Interviewer: A phenylalanine on a helix stands out in this site on the fatty acid-binding protein of Gamasina mites. Our binder is an antibody Fv, numbered sequentially along each chain.

Target: MSQFIGSWKLTESEKFDDLLSEMGVGFVLRKFAQTATPTVNISQDGDKWKLETVTSLKTSVIEFKMGEEFVEKRLDGNDVRSIMTLEGDKMIQKQFPNEAKKLKEVLITRWVDGSTLHVLAECNKVSSTRKYAKQ

Starting design: VH: EVQLQQSGAELVRAGSSVKMSCKASGYDFTKSEMNWVKQRPGQGLEWIGYIFPYFDLIKYNEKFKGKTTLTVDKSSSTAYMQLRSLTSEDSAVYFCARDQPNRKYYGFAYWGQGTTLTVSS VL: DIQMTQTTSSLSASLGDRVTISCRASQDISKELNWYQQKPDGTVKLLIYYANKLNSGVPSRFSGSGSGTDYSLTISNLEQEDIATYFCQQFHGLDYTFGGGTKLEIK

Here is the predicted structure of the unmutated complex.
Amino acid sequence: MSQFIGSWKLTESEKFDDLLSEMGVGFVLRKFAQTATPTVNISQDGDKWKLETVTSLKTSVIEFKMGEEFVEKRLDGNDVRSIMTLEGDKMIQKQFPNEAKKLKEVLITRWVDGSTLHVLAECNKVSSTRKYAKQ
Amino acid sequence: EVQLQQSGAELVRAGSSVKMSCKASGYDFTKSEMNWVKQRPGQGLEWIGYIFPYFDLIKYNEKFKGKTTLTVDKSSSTAYMQLRSLTSEDSAVYFCARDQPNRKYYGFAYWGQGTTLTVSS
Amino acid sequence: DIQMTQTTSSLSASLGDRVTISCRASQDISKELNWYQQKPDGTVKLLIYYANKLNSGVPSRFSGSGSGTDYSLTISNLEQEDIATYFCQQFHGLDYTFGGGTKLEIK
């Protein structure tokens, strides 16, 4: 059973507004994001993974297999091509850039330390760290 | 070219309701919030609230909660504002307005022409 | 719940003058402030956003300044077309409140 599997509630967030701004997310959505405390539910059925993000605004669900490209619908309404990989004890998510849609590359690194899920997100030279407590 | 075309002037009786429209063109209607602004004769501007069509996300100025309802019809790119229980204090020009294209910042760069509402007793 | 105050409701000046219009917030708004012009015909235009950034198509004689709670709009060479009412607006809070406006008249 992977250490990532479970229900995780946001407890800490650093520079998330700066990251979202760098990603091109508009002002109103960034204001909403500043007060949100999402729950992230991670599950696995065979080689198929599910990452569900529950907010008061919307529930986002992504389903994927490690190493296989998929289309992810971001909370800002953009469809982005993504890939998820496991590298050691880390789950690495890459959102591919798309110049025509002005979408920048985003790299998201997740790891578990005890009962804490750490999420490092990077876009260009801006980074954000968020922490989630296991429920 | 971004354009916001508002519905025509309204004359309505006190105690009734009215619904006015703002038809948008020249941009992706679902990806930007639509704001509403009130101006009574000879007075300043008051922000009423916004609706973000992609989410049906609505924020009201506290003064206008219970007075107003904001909705959208995504298929026609049209935003609506309904005012209920009308009184003479609701007589005003009502504008729709949209945020600037630079997503890093905020400011109403696009305005409709205004809809004049007159409430008669 | 942030209140915006423009204490000067009306201002008279001569063509060519340098005019400054003030706006004060009830709390620090971190430059999250816009300036709008409303012409006598009712037309509203965004002039300045984020306290000091000039909107596209706005003449360079307009400028904005300030930080914290105190902000101002300056017109450096007043022209006839600048007859209007000027409003500040904050977008720091959840309610995007306007100041009461300053009506500018030419002597």

Designer: The structures and binding effects are all predictions from modelled interfaces, not measurements.

Interviewer: Categorise this heavy-chain candidate: aspartate in place of Glu33, leucine in place of Phe55, asparagine in place of Arg103 and phenylalanine in place of Tyr106.

Designer: Predicted to be about affinity-neutral, so the start remains our reference. Asn103 hydrogen-bonds to the target backbone at Ser21 and Val25 instead of Gly24. That may offset lost packing, as Leu55 leaves target Leu29 and Leu75, and Phe106 leaves target Val28.

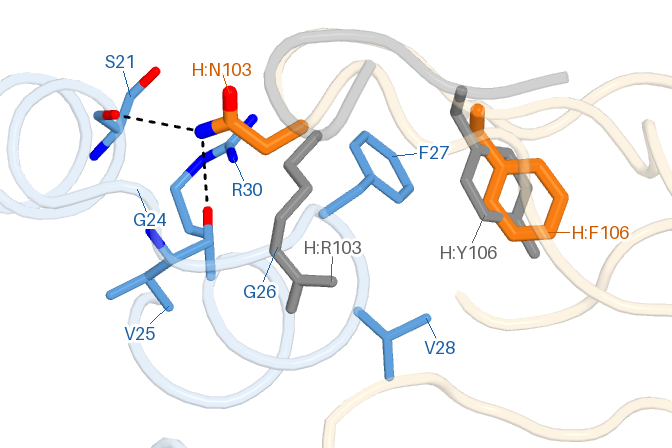
Heavy-chain asparagine in place of Arg103 and phenylalanine in place of Tyr106, old side chains gray and new orange, with target Ser21, Gly24 and Phe27 in blue. These views use one predicted model apiece and draw its polar contacts as dashes; only those that persist from model to model count as bonds in the text.

Interviewer: What follows from heavy-chain asparagine in place of Asp28, phenylalanine in place of Ser32 and glutamate in place of Asp99, plus light-chain phenylalanine in place of Tyr96?

Designer: Predicted binding strengthens, and this becomes the reference. Light-chain Leu94 gains packing against target Phe32, but no mutated residue makes a firm contact, so the gain is largely unexplained.

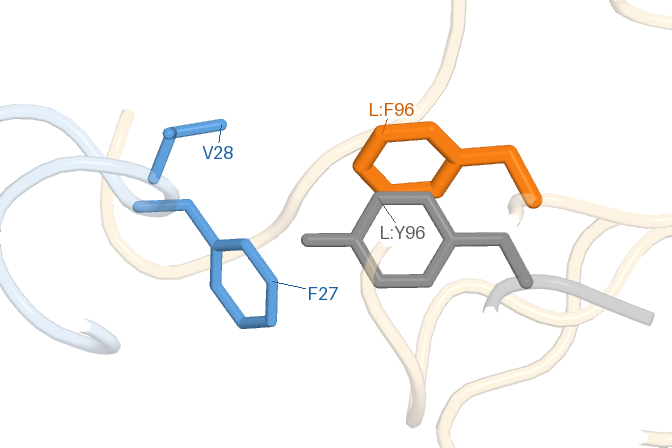
Light-chain phenylalanine in place of Tyr96, with target Phe27 and Val28.

Interviewer: Is binding worse with heavy-chain isoleucine in place of Met34, leucines in place of Phe52 and Phe55, and glutamine in place of Arg103?

Designer: Yes, far worse in the prediction. Gln103 loses arginine's hydrogen bond to target Gly24. Leu52 still meets target Leu29, but Leu55 retains only target Lys58. This candidate alone cannot separate those effects.

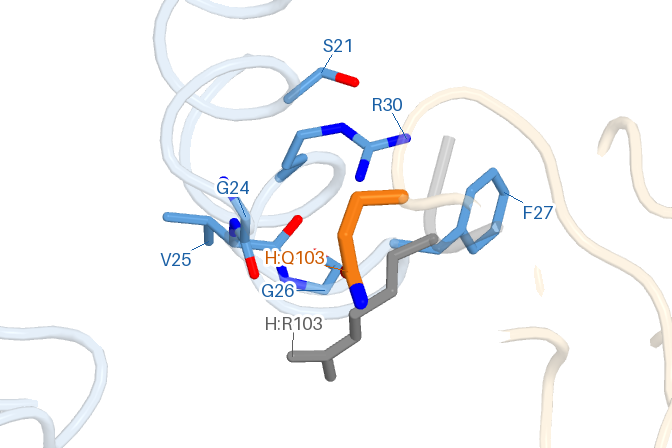
Heavy-chain glutamine in place of Arg103, with target Gly24, Gly26 and Arg30.

Interviewer: Upgrade or downgrade: heavy-chain phenylalanine in place of Leu57, lysines in place of Glu99 and Arg103, and asparagine in place of Tyr106?

Designer: A large predicted downgrade, with no reliable binding arrangement. Removing the ring that covers target Phe27 and Val28 may contribute, as may reversing the charge at heavy-chain 99.

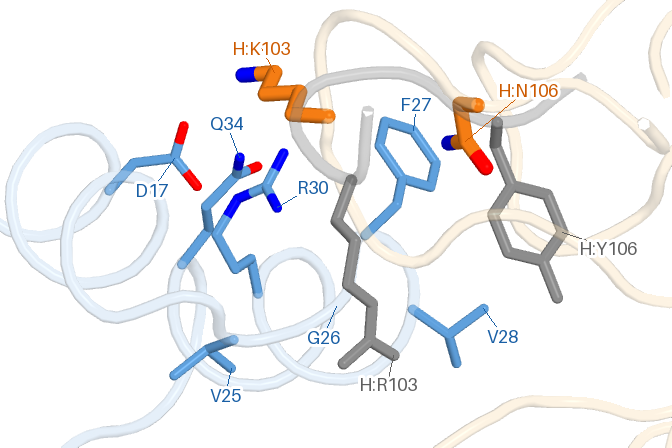
Heavy-chain lysine in place of Arg103 and asparagine in place of Tyr106, overlaid on the reference pose with target Phe27, Val28 and Arg30.

Interviewer: How would you class heavy-chain isoleucine in place of Met34, with leucines in place of Tyr54 and Phe55?

Designer: As affinity-reducing, by prediction. Leu54 adds contact with target Asp76, while Leu55 exchanges target Leu29 and Leu75 for target Leu57. Light-chain Leu94 also leaves target Phe32, so lost hydrophobic packing may outweigh the gains.

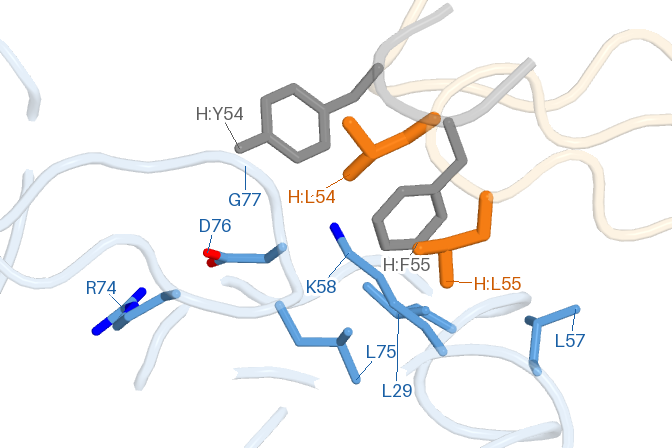
Heavy-chain leucines in place of Tyr54 and Phe55, with target Leu29, Lys58 and Asp76.

Interviewer: What happens with heavy-chain leucine in place of Tyr54 and glutamine in place of Arg103?

Designer: Modelled binding becomes much weaker. Leu54 again reaches target Asp76, but the shorter, uncharged Gln103 gives up the hydrogen bond to target Gly24 and the packing against Gly26.

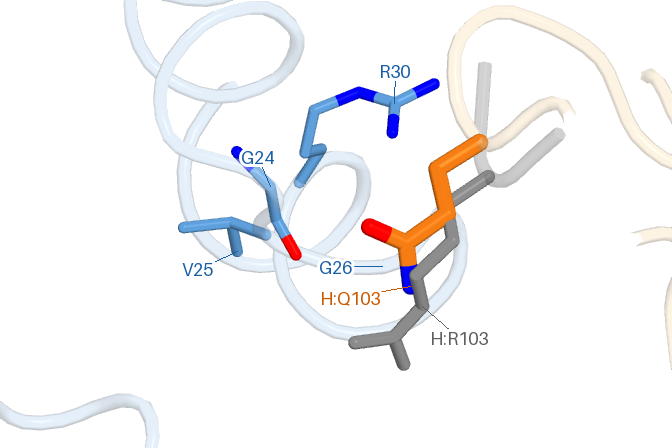
Heavy-chain glutamine in place of Arg103, with target Gly24, Gly26 and Arg30.

Interviewer: Does binding suffer with heavy-chain valine in place of Phe55, leucine in place of Glu99 and asparagine in place of Arg103, plus light-chain tryptophan in place of Phe91?

Designer: Yes, it is predicted to be far worse. The mutations alter residues touching target Gly24, Phe27 and Leu29, but the new complex is too uncertain to show which matters.

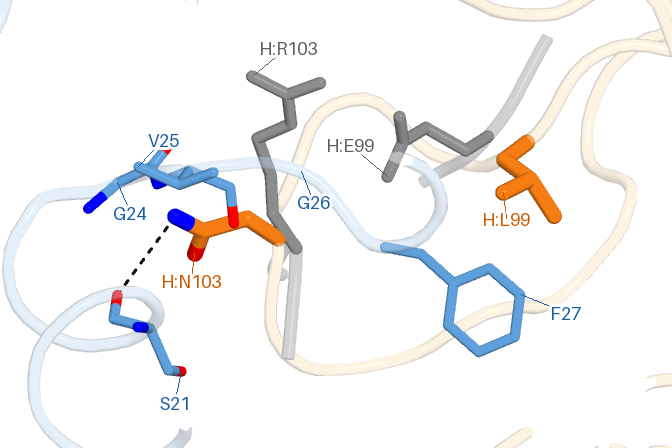
Heavy-chain asparagine in place of Arg103 and leucine in place of Glu99, with target Ser21, Gly24 and Phe27.

Interviewer: A step up or down: heavy-chain threonine in place of Phe52, phenylalanine in place of Tyr105 and arginine in place of Tyr106, plus light-chain alanine in place of Leu94?

Designer: A big predicted step down, without a trustworthy pose. The old side chains cover target Phe27, Val28, Leu29 and Phe32, and smaller or charged replacements plausibly suit that greasy patch poorly.

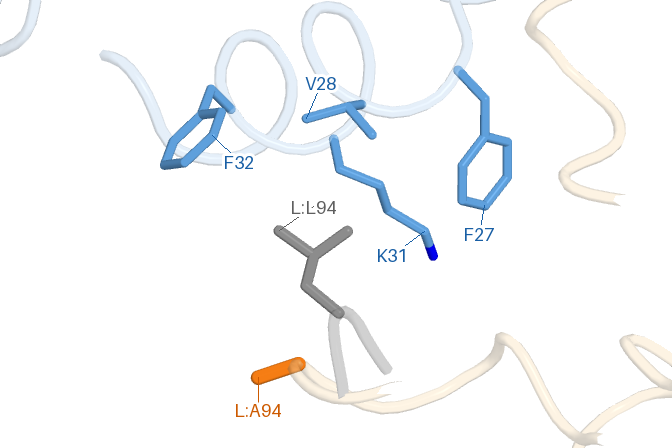
Light-chain alanine in place of Leu94, overlaid on the reference pose with target Val28, Lys31 and Phe32.

Interviewer: Categorise heavy-chain aspartate in place of Glu33, leucine in place of Tyr54 and glutamine in place of Arg103.

Designer: Strongly affinity-reducing in the model. Asp33 keeps target Val28 and Leu54 adds target Asp76, while Gln103 again lacks the bond to target Gly24. That glutamine is a recurring suspect, though never changed alone.

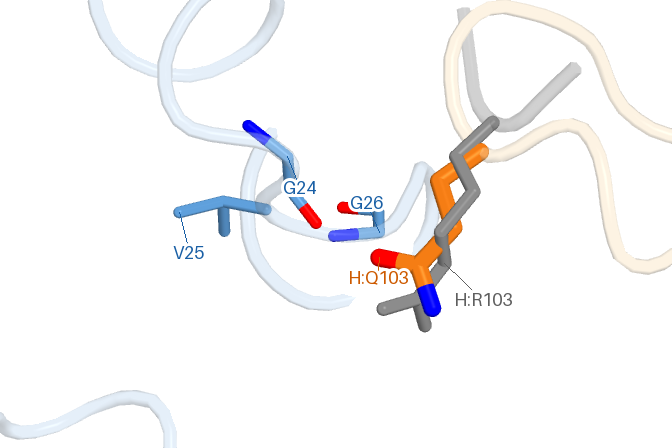
Heavy-chain glutamine in place of Arg103, with target Gly24, Val25 and Gly26.

Interviewer: What is the consequence of heavy-chain tryptophans in place of Phe52 and Tyr105, and phenylalanine in place of Tyr106?

Designer: Computed binding weakens. Trp52 extends from target Leu29 to Asp76 and Gly77, and the other two keep their contacts. However, heavy-chain Glu33 and Leu57 lose target Val28 and Phe32, respectively, so the added bulk may disturb nearby packing.

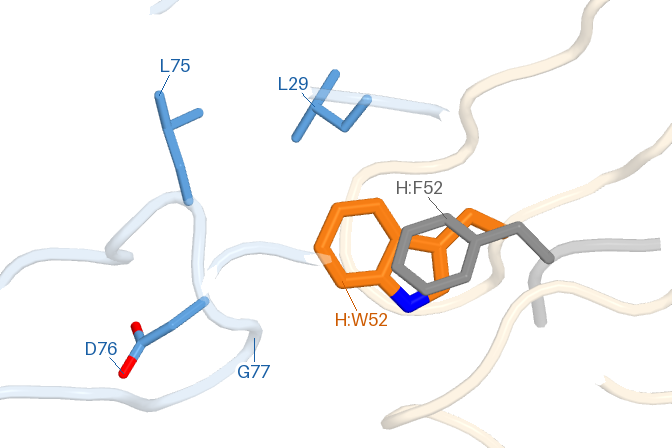
Heavy-chain tryptophan in place of Phe52, with target Leu29, Asp76 and Gly77.

Interviewer: Are heavy-chain leucines in place of Phe52 and Phe55 worse than the reference?

Designer: No, predicted binding is better, and both carry forward. Leu52 keeps target Leu29 and Leu55 keeps only target Lys58, while heavy-chain Tyr54 gains target Asp76. Smaller side chains may let the loop settle. The pair also appears in the far worse third candidate, which implicates that candidate's heavy-chain Ile34, Gln103 or both.

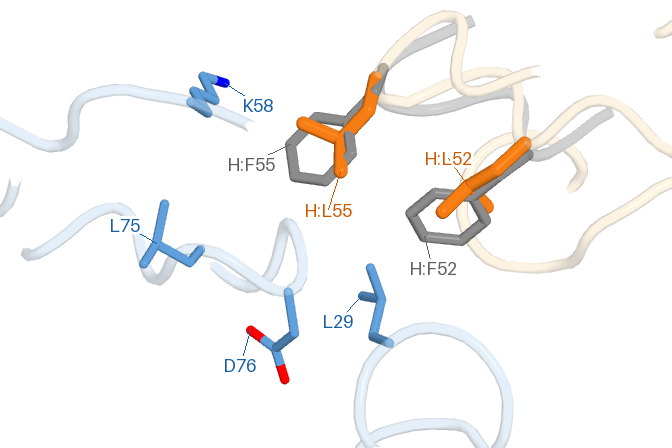
Heavy-chain leucines in place of Phe52 and Phe55, with target Leu29, Lys58 and Leu75.

Interviewer: Upgrade or downgrade: heavy-chain leucine in place of Thr30, glycine in place of Lys31 and valine in place of Tyr54?

Designer: A predicted upgrade, and the new reference. The pose shifts, with Leu30 taking over target Gly77 from Lys31. Val54 gives up tyrosine's hydrogen bonds but meets target Leu29 and bonds through its backbone to target Lys58. Heavy-chain Asn28 and Phe32 now reach target Asp76 and Gly26, respectively, perhaps because trimming two long side chains allows a closer approach.

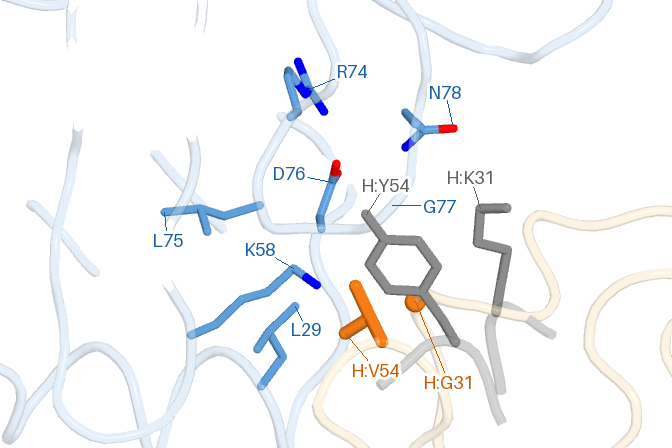
Heavy-chain valine in place of Tyr54 and glycine in place of Lys31, with target Leu29, Lys58 and Asp76.

Interviewer: Which category fits heavy-chain histidine in place of Gly31, methionine in place of Tyr50 and valine in place of Tyr106?

Designer: Sharply affinity-reducing, as modelled. Met50 and Val106 retain target Val28 and Phe27, and His31 hydrogen-bonds to target Asn78. But the pose moves, and heavy-chain Asn28, Leu30 and Phe32 lose their recently gained contacts, possibly because histidine needs more room.

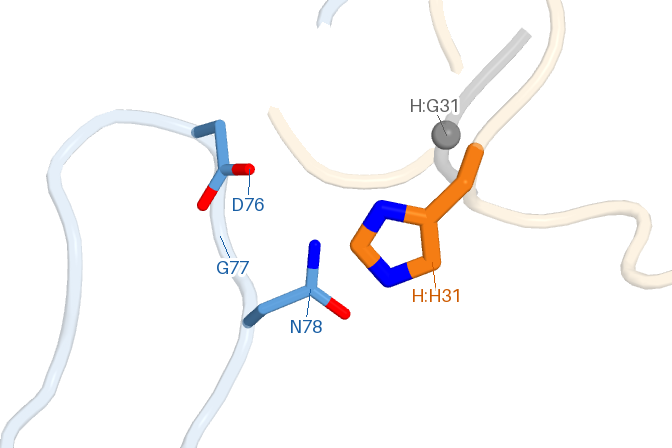
Heavy-chain histidine in place of Gly31, with the reference overlaid on the new pose beside target Asp76, Gly77 and Asn78.

Interviewer: What comes of heavy-chain serine in place of Phe32, aspartates in place of Glu33 and Glu99, and leucine in place of Val54?

Designer: Binding is expected to weaken. Ser32 loses target Gly26, and Asp99 loses glutamate's hydrogen bond to the backbone of target Phe27, suggesting insufficient reach. Asp33 keeps target Val28, while Leu54 gains target Gly77 as heavy-chain Leu30 loses it.

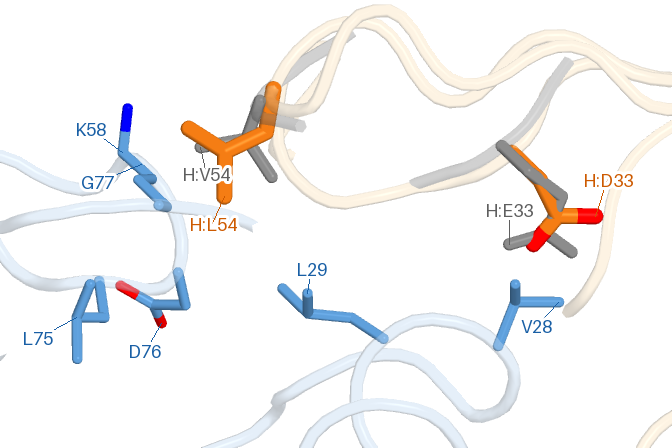
Heavy-chain leucine in place of Val54 and aspartate in place of Glu33, with target Val28, Leu29 and Gly77.

Interviewer: Which design is best overall?

Designer: The twelfth candidate, which includes the mutations of the second and eleventh. It is predicted to bind far better than the start, with a confidently modelled interface.

Final design: VH: EVQLQQSGAELVRAGSSVKMSCKASGYNFLGFEMNWVKQRPGQGLEWIGYILPVLDLIKYNEKFKGKTTLTVDKSSSTAYMQLRSLTSEDSAVYFCAREQPNRKYYGFAYWGQGTTLTVSS VL: DIQMTQTTSSLSASLGDRVTISCRASQDISKELNWYQQKPDGTVKLLIYYANKLNSGVPSRFSGSGSGTDYSLTISNLEQEDIATYFCQQFHGLDFTFGGGTKLEIK

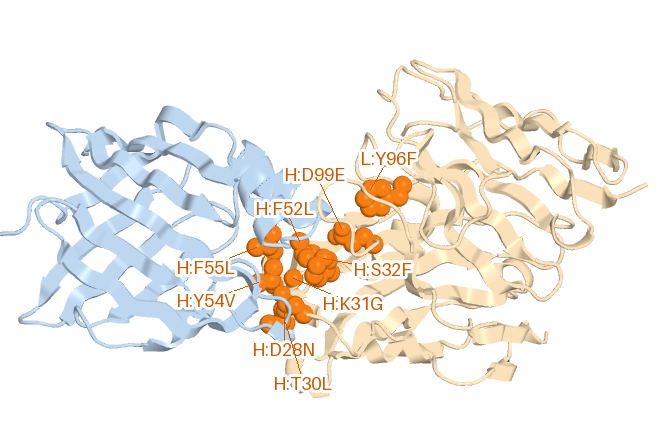
The final complex, target pale blue and binder pale orange, with side chains that differ from the start as orange spheres.

Interviewer: So what does this target want?

Designer: The predictions favor hydrophobic cover for its helix. Aromatic heavy-chain Tyr106 and light-chain Phe91 meet target Phe27, while heavy-chain Tyr50 and light-chain Phe96 meet target Val28. Aliphatic heavy-chain Leu52, Val54 and Leu55 surround target Leu29, and heavy-chain Leu57 and light-chain Leu94 cover target Phe32.

Around that patch, they favor hydrogen bonds from heavy-chain Asn28, Glu99 and Arg103, a salt bridge from heavy-chain Lys104 to target Asp18, and tiny heavy-chain Gly31 between hydrophobic Leu30 and Phe32. Because the mutations come in groups, individual preferences remain inferences. In the heavy chain, the predictions argue against glutamine at 103, extra bulk at 31 or 52, and losing the aromatic ring at 106.